Target, a DUF503 domain-containing protein from Armatimonadota (possibly one domain of it): MHIGTLTIVLYLHDTESLKDKRQIIKSLIETTRNKFNISIAEIDDLDKWRKATLGVACVANEVAHVNRVLDKVLDVIESNPAVDVGEVALEML

Starting nanobody (VHH): EVQLVESGGGLVQPGGSLRLSCAASGRPLSKNAMAWYRQAPGKGRELVAGILRSGGTNYADSVKGRFTISRDNAKNTLYLQMNSLRPEDTAVYYCVAARFVYMDMRIDPDGPGTYWGQGTLVTVSS

Modelled complex:
């Protein structure tokens, strides 16, 4: 059993309220969750308008599969024009 | 999926300067943490300088104040300005790109999503 995690810092350029941020992050999380068999949630910076931190987890029987899924998850998140991806931390458990 | 090509190495006298360049293709440099590593003959690879996606920089103690890492996202190019060169700076210099960092914000040189250039030789001799 292999578990890989991403911690993804996001910056939001054009939000004018916490409500705006929450709508963008909720949509991003739901879209990403629908495309991949993963766990994903906002795990930090919940009270910030212009910043969010996401946690992602993937479990599989091969490290290569975990890595491939997490790469594609990051591609989807990076493609969203409402956010700019900052640092991305990977951990294999 | 990322290709990195270093240039600008050569022979230089102690106290001299060189600027290394690393041209990237495939992915934008802005989507990676970037670093310069070096390897002297018979020694392991060592970090010289790094630059995070956010623009935060770090340097090995041996090069602080002499070397400057920078990038030009429009040209998709990473730079290393090397001043006050010393014979101990003689090494093959590698450009490294990483999609992911460790939780301590450091590149894993052997990790997934880490790509290496072929290297450029810098020789500092009197």
């Amino acid at each position: 059993m292999h578990i890989g995690t991403l911690t993804i810092v996001l910056y939001l350029h054009d939000t004018e309220s916490l409500k705006d941020k929450r709508q963008i992050i909720k949509s991003l999380i739901e879209t990403t969750r629908n495309k991949f068999n993963i766990s994903i949630a906002e795990i930090d910076d919940l009270d910030k308008w212009r910043k969010a931190t996401l946690g992602v987890a993937c479990v599989a029987n091969e490290v290569a599969h975990v890595n491939r899924v997490l790469d594609k998850v990051l591609d989807v998140i990076e493609s969203n024009p409402a956010v700019d991806v900052g640092e991305v931390a990977l951990e294999m458990l | 999926e990322v290709q990195l090509v270093e240039s600008g190495g050569g022979l230089v006298q102690p106290g001299g300067s060189l600027r290394l360049s690393c041209a990237a293709s495939g992915r934008p440099l802005s989507k990676n943490a970037m670093a310069w590593y070096r390897q002297a003959p018979g020694k392991g690879r060592e970090l010289v300088a790094g630059i995070l996606r956010s623009g935060g920089t770090n340097y090995a103690d041996s090069v602080k104040g002499r070397f400057t890492i920078s990038r030009d996202n429009a040209k998709n190019t990473l730079y290393l300005q090397m001043n006050s060169l010393r014979p101990e700076d003689t090494a093959v210099y590698y450009c490294v790109a990483a999609r992911f960092v460790y939780m301590d914000m450091r590149i894993d040189p052997d990790g997934p999503g880490t790509y290496w250039g072929q290297g450029t030789l810098v020789t500092v001799s009197s």

The site on the target combines a helical face, carrying Asp71, Leu74, Asp75 and Glu78, with strand residues Leu6, Thr7 and Val85 through Glu91. The nanobody reaches it with its binding loops, CDR1, CDR2 and CDR3. Numbering runs sequentially along each chain and follows no antibody scheme. Every structure here, like every gain, loss or tie, is computed rather than measured.

Q: Binder Met105, in CDR3, rests against target Glu87. What does the mutation M105Q do?

A: The variant is predicted to bind better than the start and becomes the best design so far. Gln105 has no lasting contact with the target, but binder Met103 now touches target Glu91 and forms a backbone hydrogen bond with it. The benefit may be indirect, arising from how the loop settles.

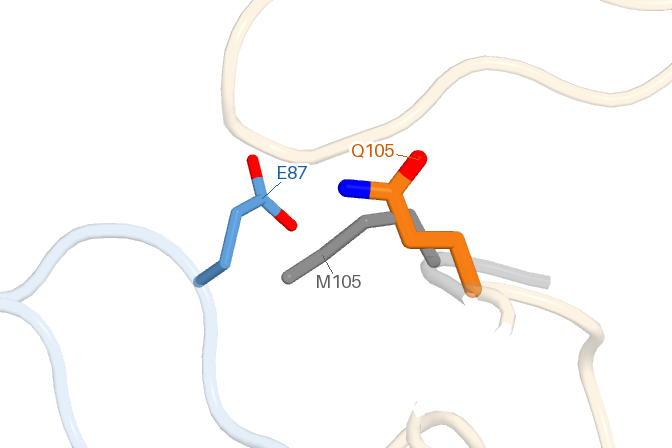
M105Q beside target Glu87, with the old side chain in gray, the new one in orange and the target in blue. Throughout, dashed lines are the polar contacts of just the one model drawn; a bond that most other predictions lack is treated as absent in the text.

Q: Binder Phe100, in CDR3, sits among target Leu6, Asp71, Leu74, Val88 and Leu90. How does F100Y fare?

A: It is expected to be a much stronger binder, and the mutation is kept. Tyr100 retains the hydrophobic contacts and hydrogen-bonds to Asp71. Tyrosine is phenylalanine with an added hydroxyl, which probably suits a greasy patch with an acid at its rim.

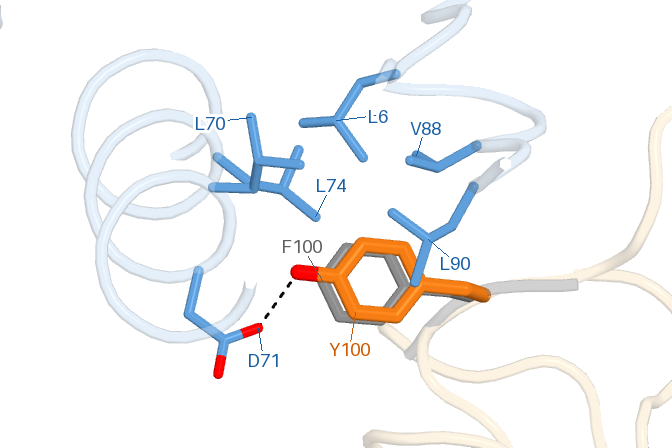
F100Y among target Leu6, Leu70, Asp71, Leu74, Val88 and Leu90.

Q: Binder Tyr100 now covers that patch and bonds to target Asp71. What happens with Y100E?

A: This variant is predicted to bind far worse than the best design so far, and it cannot be placed reliably on the target. Glutamate presumably gives up the ring's packing while bringing a negative charge close to Asp71.

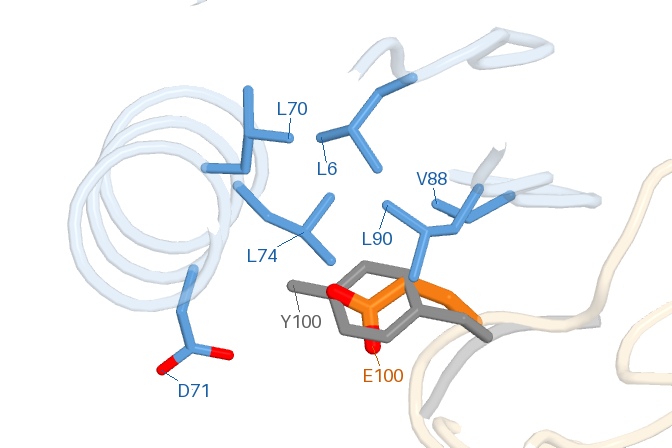
Y100E with target Asp71 and nearby residues, including Leu6, Leu74 and Val88.

Q: In CDR2, binder Leu52 leans on target Glu87. What is the effect of L52H?

A: A weaker binder is expected, so leucine stays. His52 only grazes Glu87, although binder Tyr100 gains packing against target Asp71. The flat, more polar histidine may fit against the glutamate less well than leucine does.

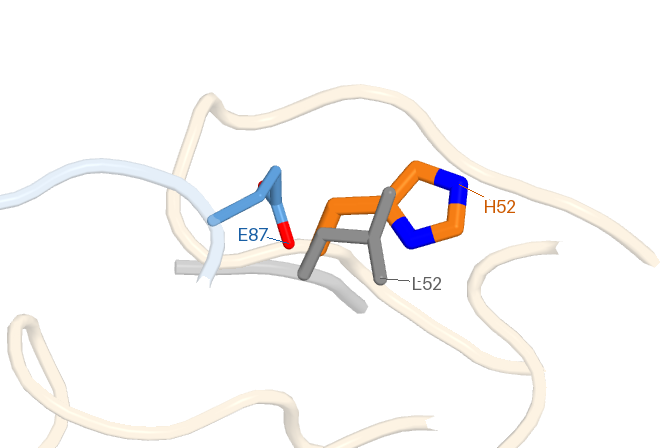
L52H next to target Glu87.

Q: In CDR3, binder Arg99 forms salt bridges with target Asp71, Asp75 and Glu78, hydrogen-bonds to the Asp71 backbone and touches Leu74. Binder Val101 pairs backbone to backbone with target Val88 and Leu90. What do R99Y and V101W do together?

A: The pair is predicted to bind far worse, with no dependable bound structure, and is dropped. Removing a positive charge from among the acids is a plausible cause, but this variant cannot separate that from the bulk of tryptophan.

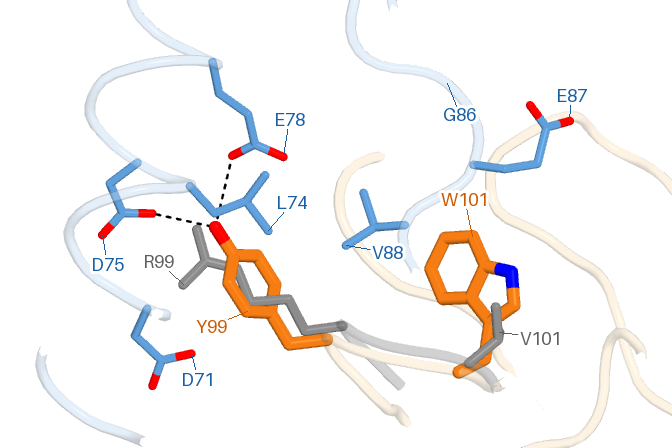
R99Y and V101W with target Asp71, Leu74, Asp75, Glu78 and Gly86 through Val88.

Q: Binder Tyr100 contacts target Leu6, Leu74, Val88 and Leu90 and hydrogen-bonds to Asp71. How does Y100W compare?

A: Tryptophan is expected to make a much weaker binder, and tyrosine remains. Trp100 lies against Asp71, Val88 and Leu90 but loses Leu6, Leu74 and the hydrogen bond. Binder Pro112 also parts from target Leu90. The larger ring system probably cannot seat itself in the same way.

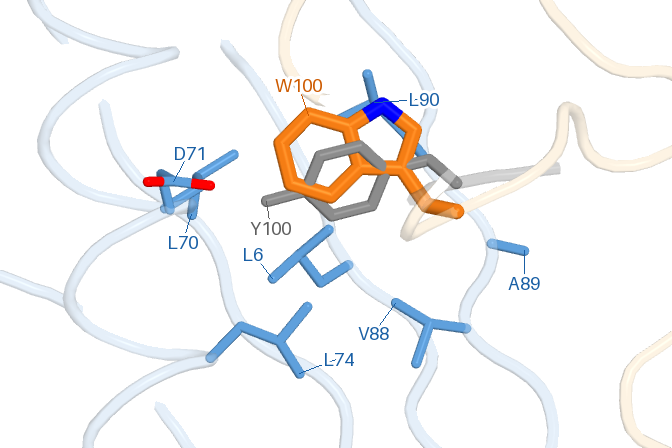
Y100W among target Leu6, Leu70, Asp71, Leu74 and Val88 through Leu90.

Q: Binder Leu52 touches target Glu87, while binder Tyr100 links the hydrophobic patch to target Asp71. What follows from L52F with Y100F?

A: The variant is predicted to bind far worse and is set aside, its position on the target uncertain. Y100F reverses an earlier large gain, so the missing hydroxyl likely contributes. The share due to Phe52 is unknown.

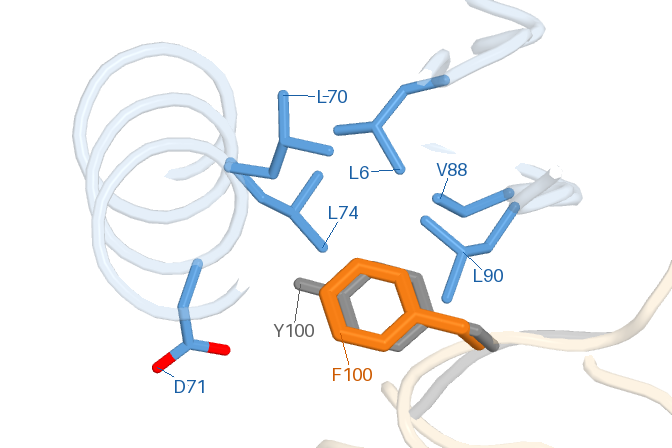
The Y100F mutation of this pair, with target Leu6, Leu70, Asp71, Leu74, Val88 and Leu90.

Q: Binder Arg53, in CDR2, makes a salt bridge with target Glu78 and lies over Gly86. What does R53F change?

A: It gives what is expected to be a far weaker binder, so arginine stays. Phe53 touches target Gly86 and Glu87, but the salt bridge is gone, and binder Leu52 and Ser54 lose their packing and hydrogen bonds, respectively, with Glu87. A new salt bridge from binder Lys31 to target Asp84 apparently cannot make up for the disturbed CDR2.

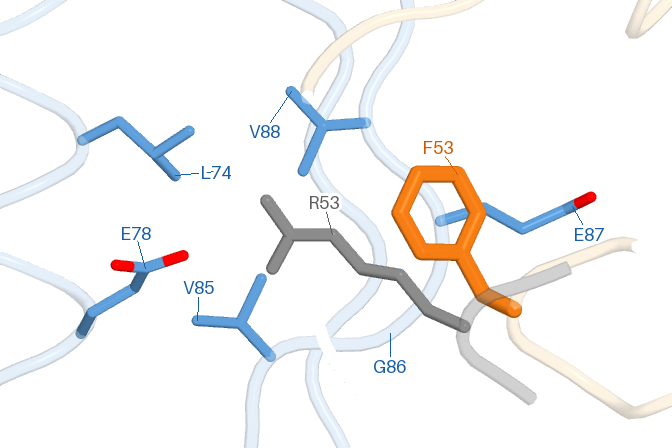
R53F with target Leu74, Glu78 and Val85 through Val88.

Q: Binder Lys31, in CDR1, only brushes target Glu78. How does K31R do?

A: Predicted binding is about the same, and the mutation is not carried forward. Arg31 does settle against Glu78, but the charge is unchanged, and the added contact seems to be worth little.

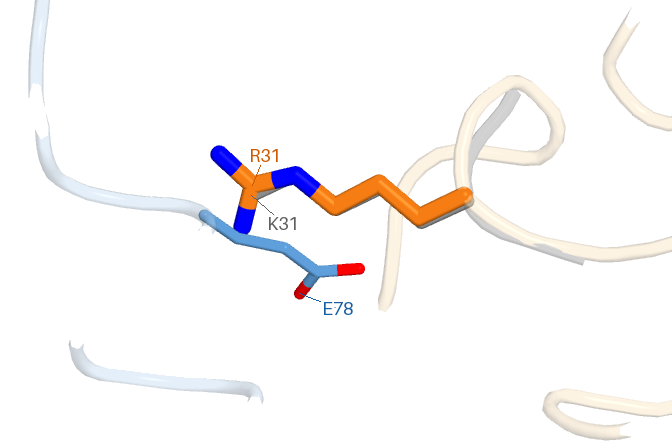
K31R near target Glu78.

Q: Binder Arg27, in CDR1, forms a salt bridge with target Glu78, and binder Leu52 rests on target Glu87. What comes of R27N with L52N?

A: This variant is predicted to bind worse, and neither mutation is kept. Asn27 makes no persistent contact, whereas Asn52 still lies against Glu87. The lost salt bridge may be responsible, though the more polar side chain at position 52 could also carry a cost.

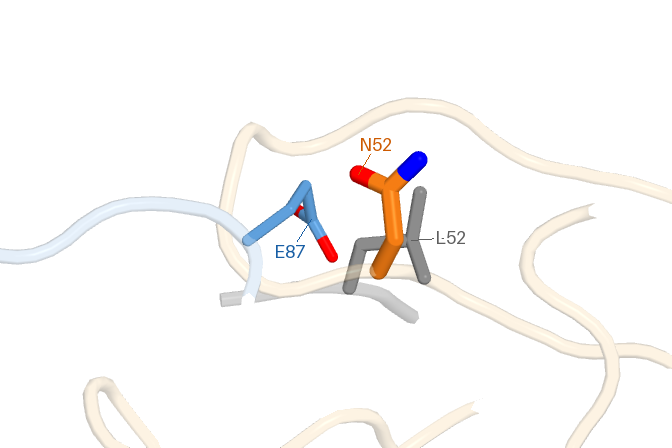
The L52N mutation of this pair, beside target Glu87.

Q: Binder Arg53 pairs with target Glu78 and touches Gly86, and binder Tyr100 bonds to target Asp71 from the hydrophobic patch. What about R53K with Y100F?

A: The result is expected to be a weaker binder and is not retained. Lys53 contacts target Gly86 and Glu87, with hydrogen bonds involving backbone atoms, but has no salt bridge to Glu78. Phe100 keeps the hydrophobic contacts without the bond to Asp71, and binder Ser54 loses a hydrogen bond to Glu87. Removing the hydroxyl could explain the decline by itself, so lysine's own effect is unclear.

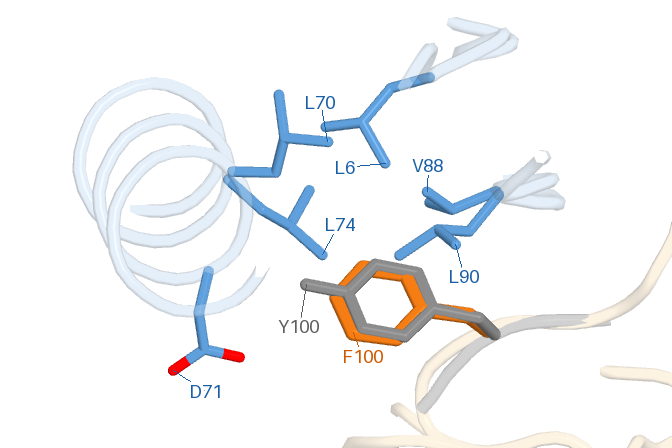
Y100F in this variant, surrounded by target Leu6, Leu70, Asp71, Leu74, Val88 and Leu90.

Q: Binder Val101 shares backbone hydrogen bonds with target Val88 and Leu90, and binder Gln105 scarcely reaches target Glu87. How do V101L and Q105L fare?

A: Together they are predicted to bind better, and both enter the best design so far. Leu101 preserves the backbone pairing, Leu105 rests against Glu87, and binder Tyr100 adds packing against target Asp71. The loop may fit more snugly, but neither mutation can be credited alone. Contact with Glu87 is not a full explanation, since the original Met105 had it too.

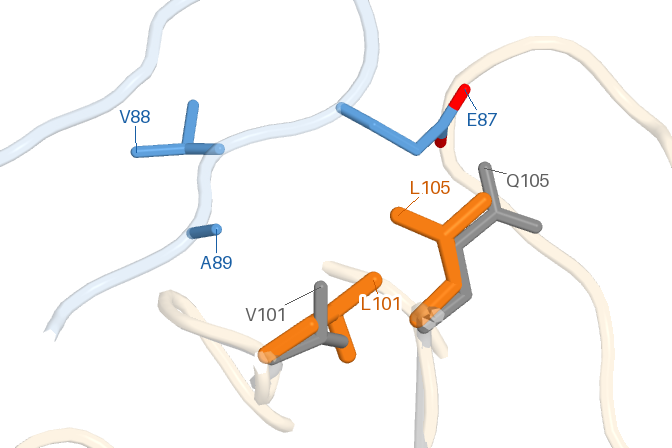
V101L and Q105L along target Glu87, Val88 and Ala89.

Q: Binder Arg99 still engages target Asp71, Asp75 and Glu78 while lying across Leu74. What does R99Y do by itself?

A: It is predicted to bind far worse than the new best design so far, and no trustworthy pose emerges. Replacing Arg99 is therefore costly even without V101W, probably because a neutral ring cannot form salt bridges with the acidic helix.

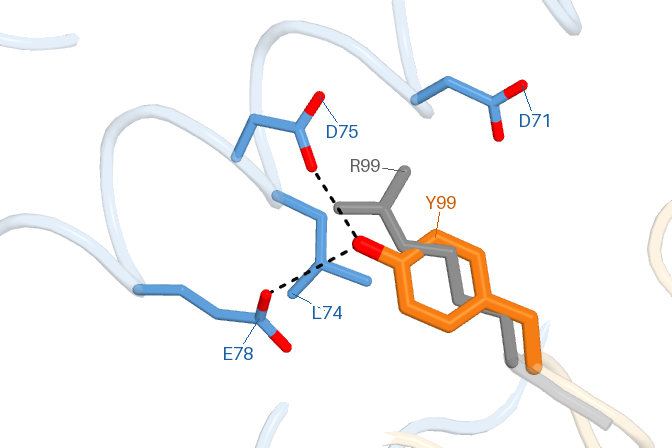
R99Y facing target Asp71, Leu74, Asp75 and Glu78.

Q: Binder Pro112, in CDR3, touches target Asn67 and Leu90, and binder Arg99 meets the acids of the helix. What happens with R99L and P112K?

A: A much weaker binder is expected, with no reliable placement, and both mutations are discarded. The variant keeps its net charge, which suggests that a positive charge must be in a particular place to help. Losing the proline's packing and rigidity may also matter.

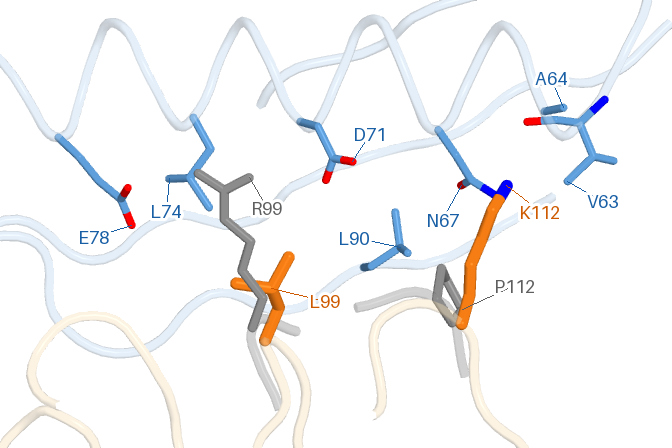
R99L and P112K laid onto the earlier design's pose, with target residues including Asn67, Asp71, Leu74, Glu78 and Leu90.

Q: With binder Leu52 against target Glu87 and binder Arg99 against target Asp71, Leu74, Asp75 and Glu78, how does L52I plus R99L compare?

A: It is predicted to bind far worse, leaving the best design so far unchanged. The modelled complex is too uncertain to show new contacts. Losing arginine's charge seems a likelier cause than exchanging leucine for its isomer, though this pair does not separate them.

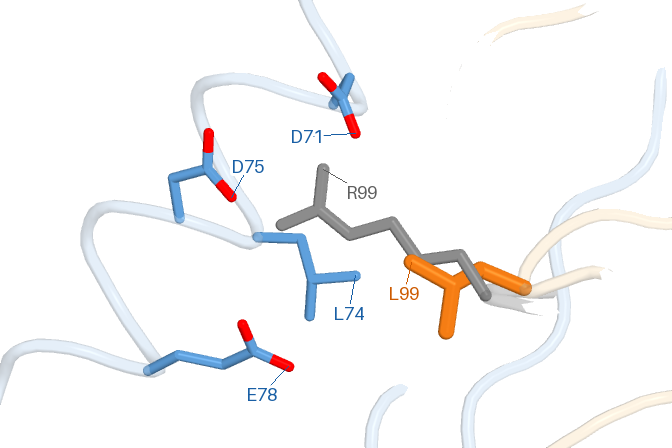
The R99L mutation of this pair, with target Asp71, Leu74, Asp75 and Glu78.

Q: Binder Met103, in CDR3, lies against target Thr7 and Ala89. What is the effect of M103I?

A: The variant is expected to bind about equally well, and methionine stays. Ile103 keeps the contact with Thr7 and loses the one with Ala89, suggesting some freedom in the shape of a hydrophobic side chain here.

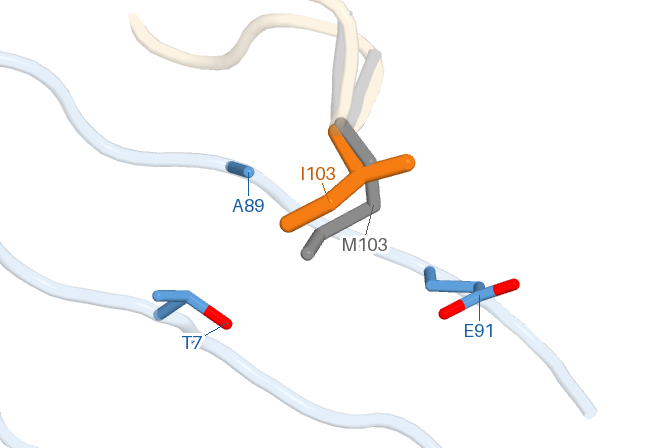
M103I near target Thr7, Ala89 and Glu91.

Q: Binder Arg99 bridges to target Asp71, Asp75 and Glu78 and also touches Leu74. How does R99L fare alone?

A: It is predicted to bind far worse, without a credible pose, and is not kept. R99L is thus enough for a large loss without P112K or L52I. Leucine might meet Leu74, but like tyrosine it lacks the charge that the surrounding acids appear to require.

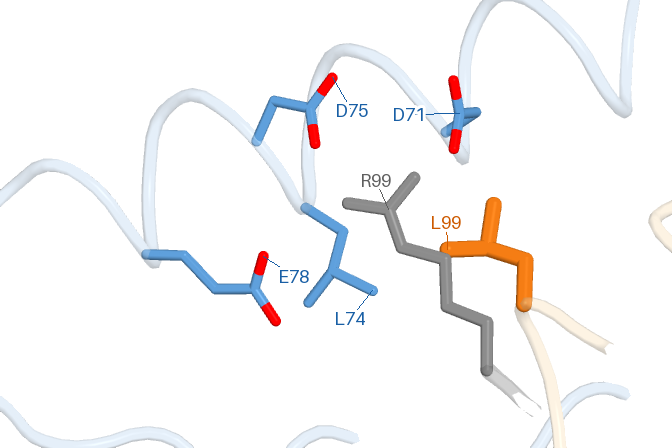
R99L opposite target Asp71, Leu74, Asp75 and Glu78.

The best design overall carries F100Y, V101L and M105L, the last by way of glutamine. It is predicted to bind far better than the start, and its interface is modelled with confidence.

Final sequence: EVQLVESGGGLVQPGGSLRLSCAASGRPLSKNAMAWYRQAPGKGRELVAGILRSGGTNYADSVKGRFTISRDNAKNTLYLQMNSLRPEDTAVYYCVAARYLYMDLRIDPDGPGTYWGQGTLVTVSS

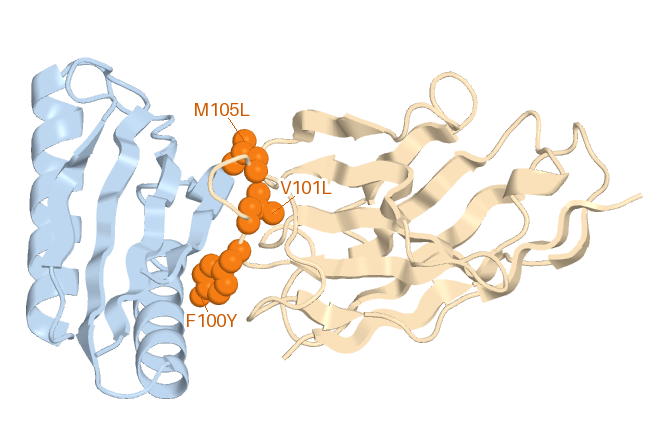
The whole final complex, with the target in pale blue, the binder in pale orange and the side chains that differ from the start as orange spheres.

Against this target, the predictions favor a CDR3 that serves both the acidic helix and the neighboring strands. Binder position 99 calls for arginine, reaching target Asp71, Asp75 and Glu78. Position 100 calls for tyrosine, which covers target Leu6, Leu74, Val88 and Leu90 while hydrogen-bonding to Asp71. Position 101 pairs its backbone with target Val88 and Leu90, and leucines at binder 101 and 105 are favored as a pair. Position 103 accepts methionine or isoleucine.

In the binder's CDR2, the predictions favor Arg53 facing target Glu78, with binder Leu52 and Ser54 holding target Glu87. In CDR1, Arg27 may help through its own salt bridge to Glu78, while lysine and arginine serve about equally at 31. The binder mutations to avoid, by these predictions, are neutral replacements such as leucine or tyrosine at 99; glutamate, tryptophan or a return to phenylalanine at 100; phenylalanine at 53; and histidine at 52.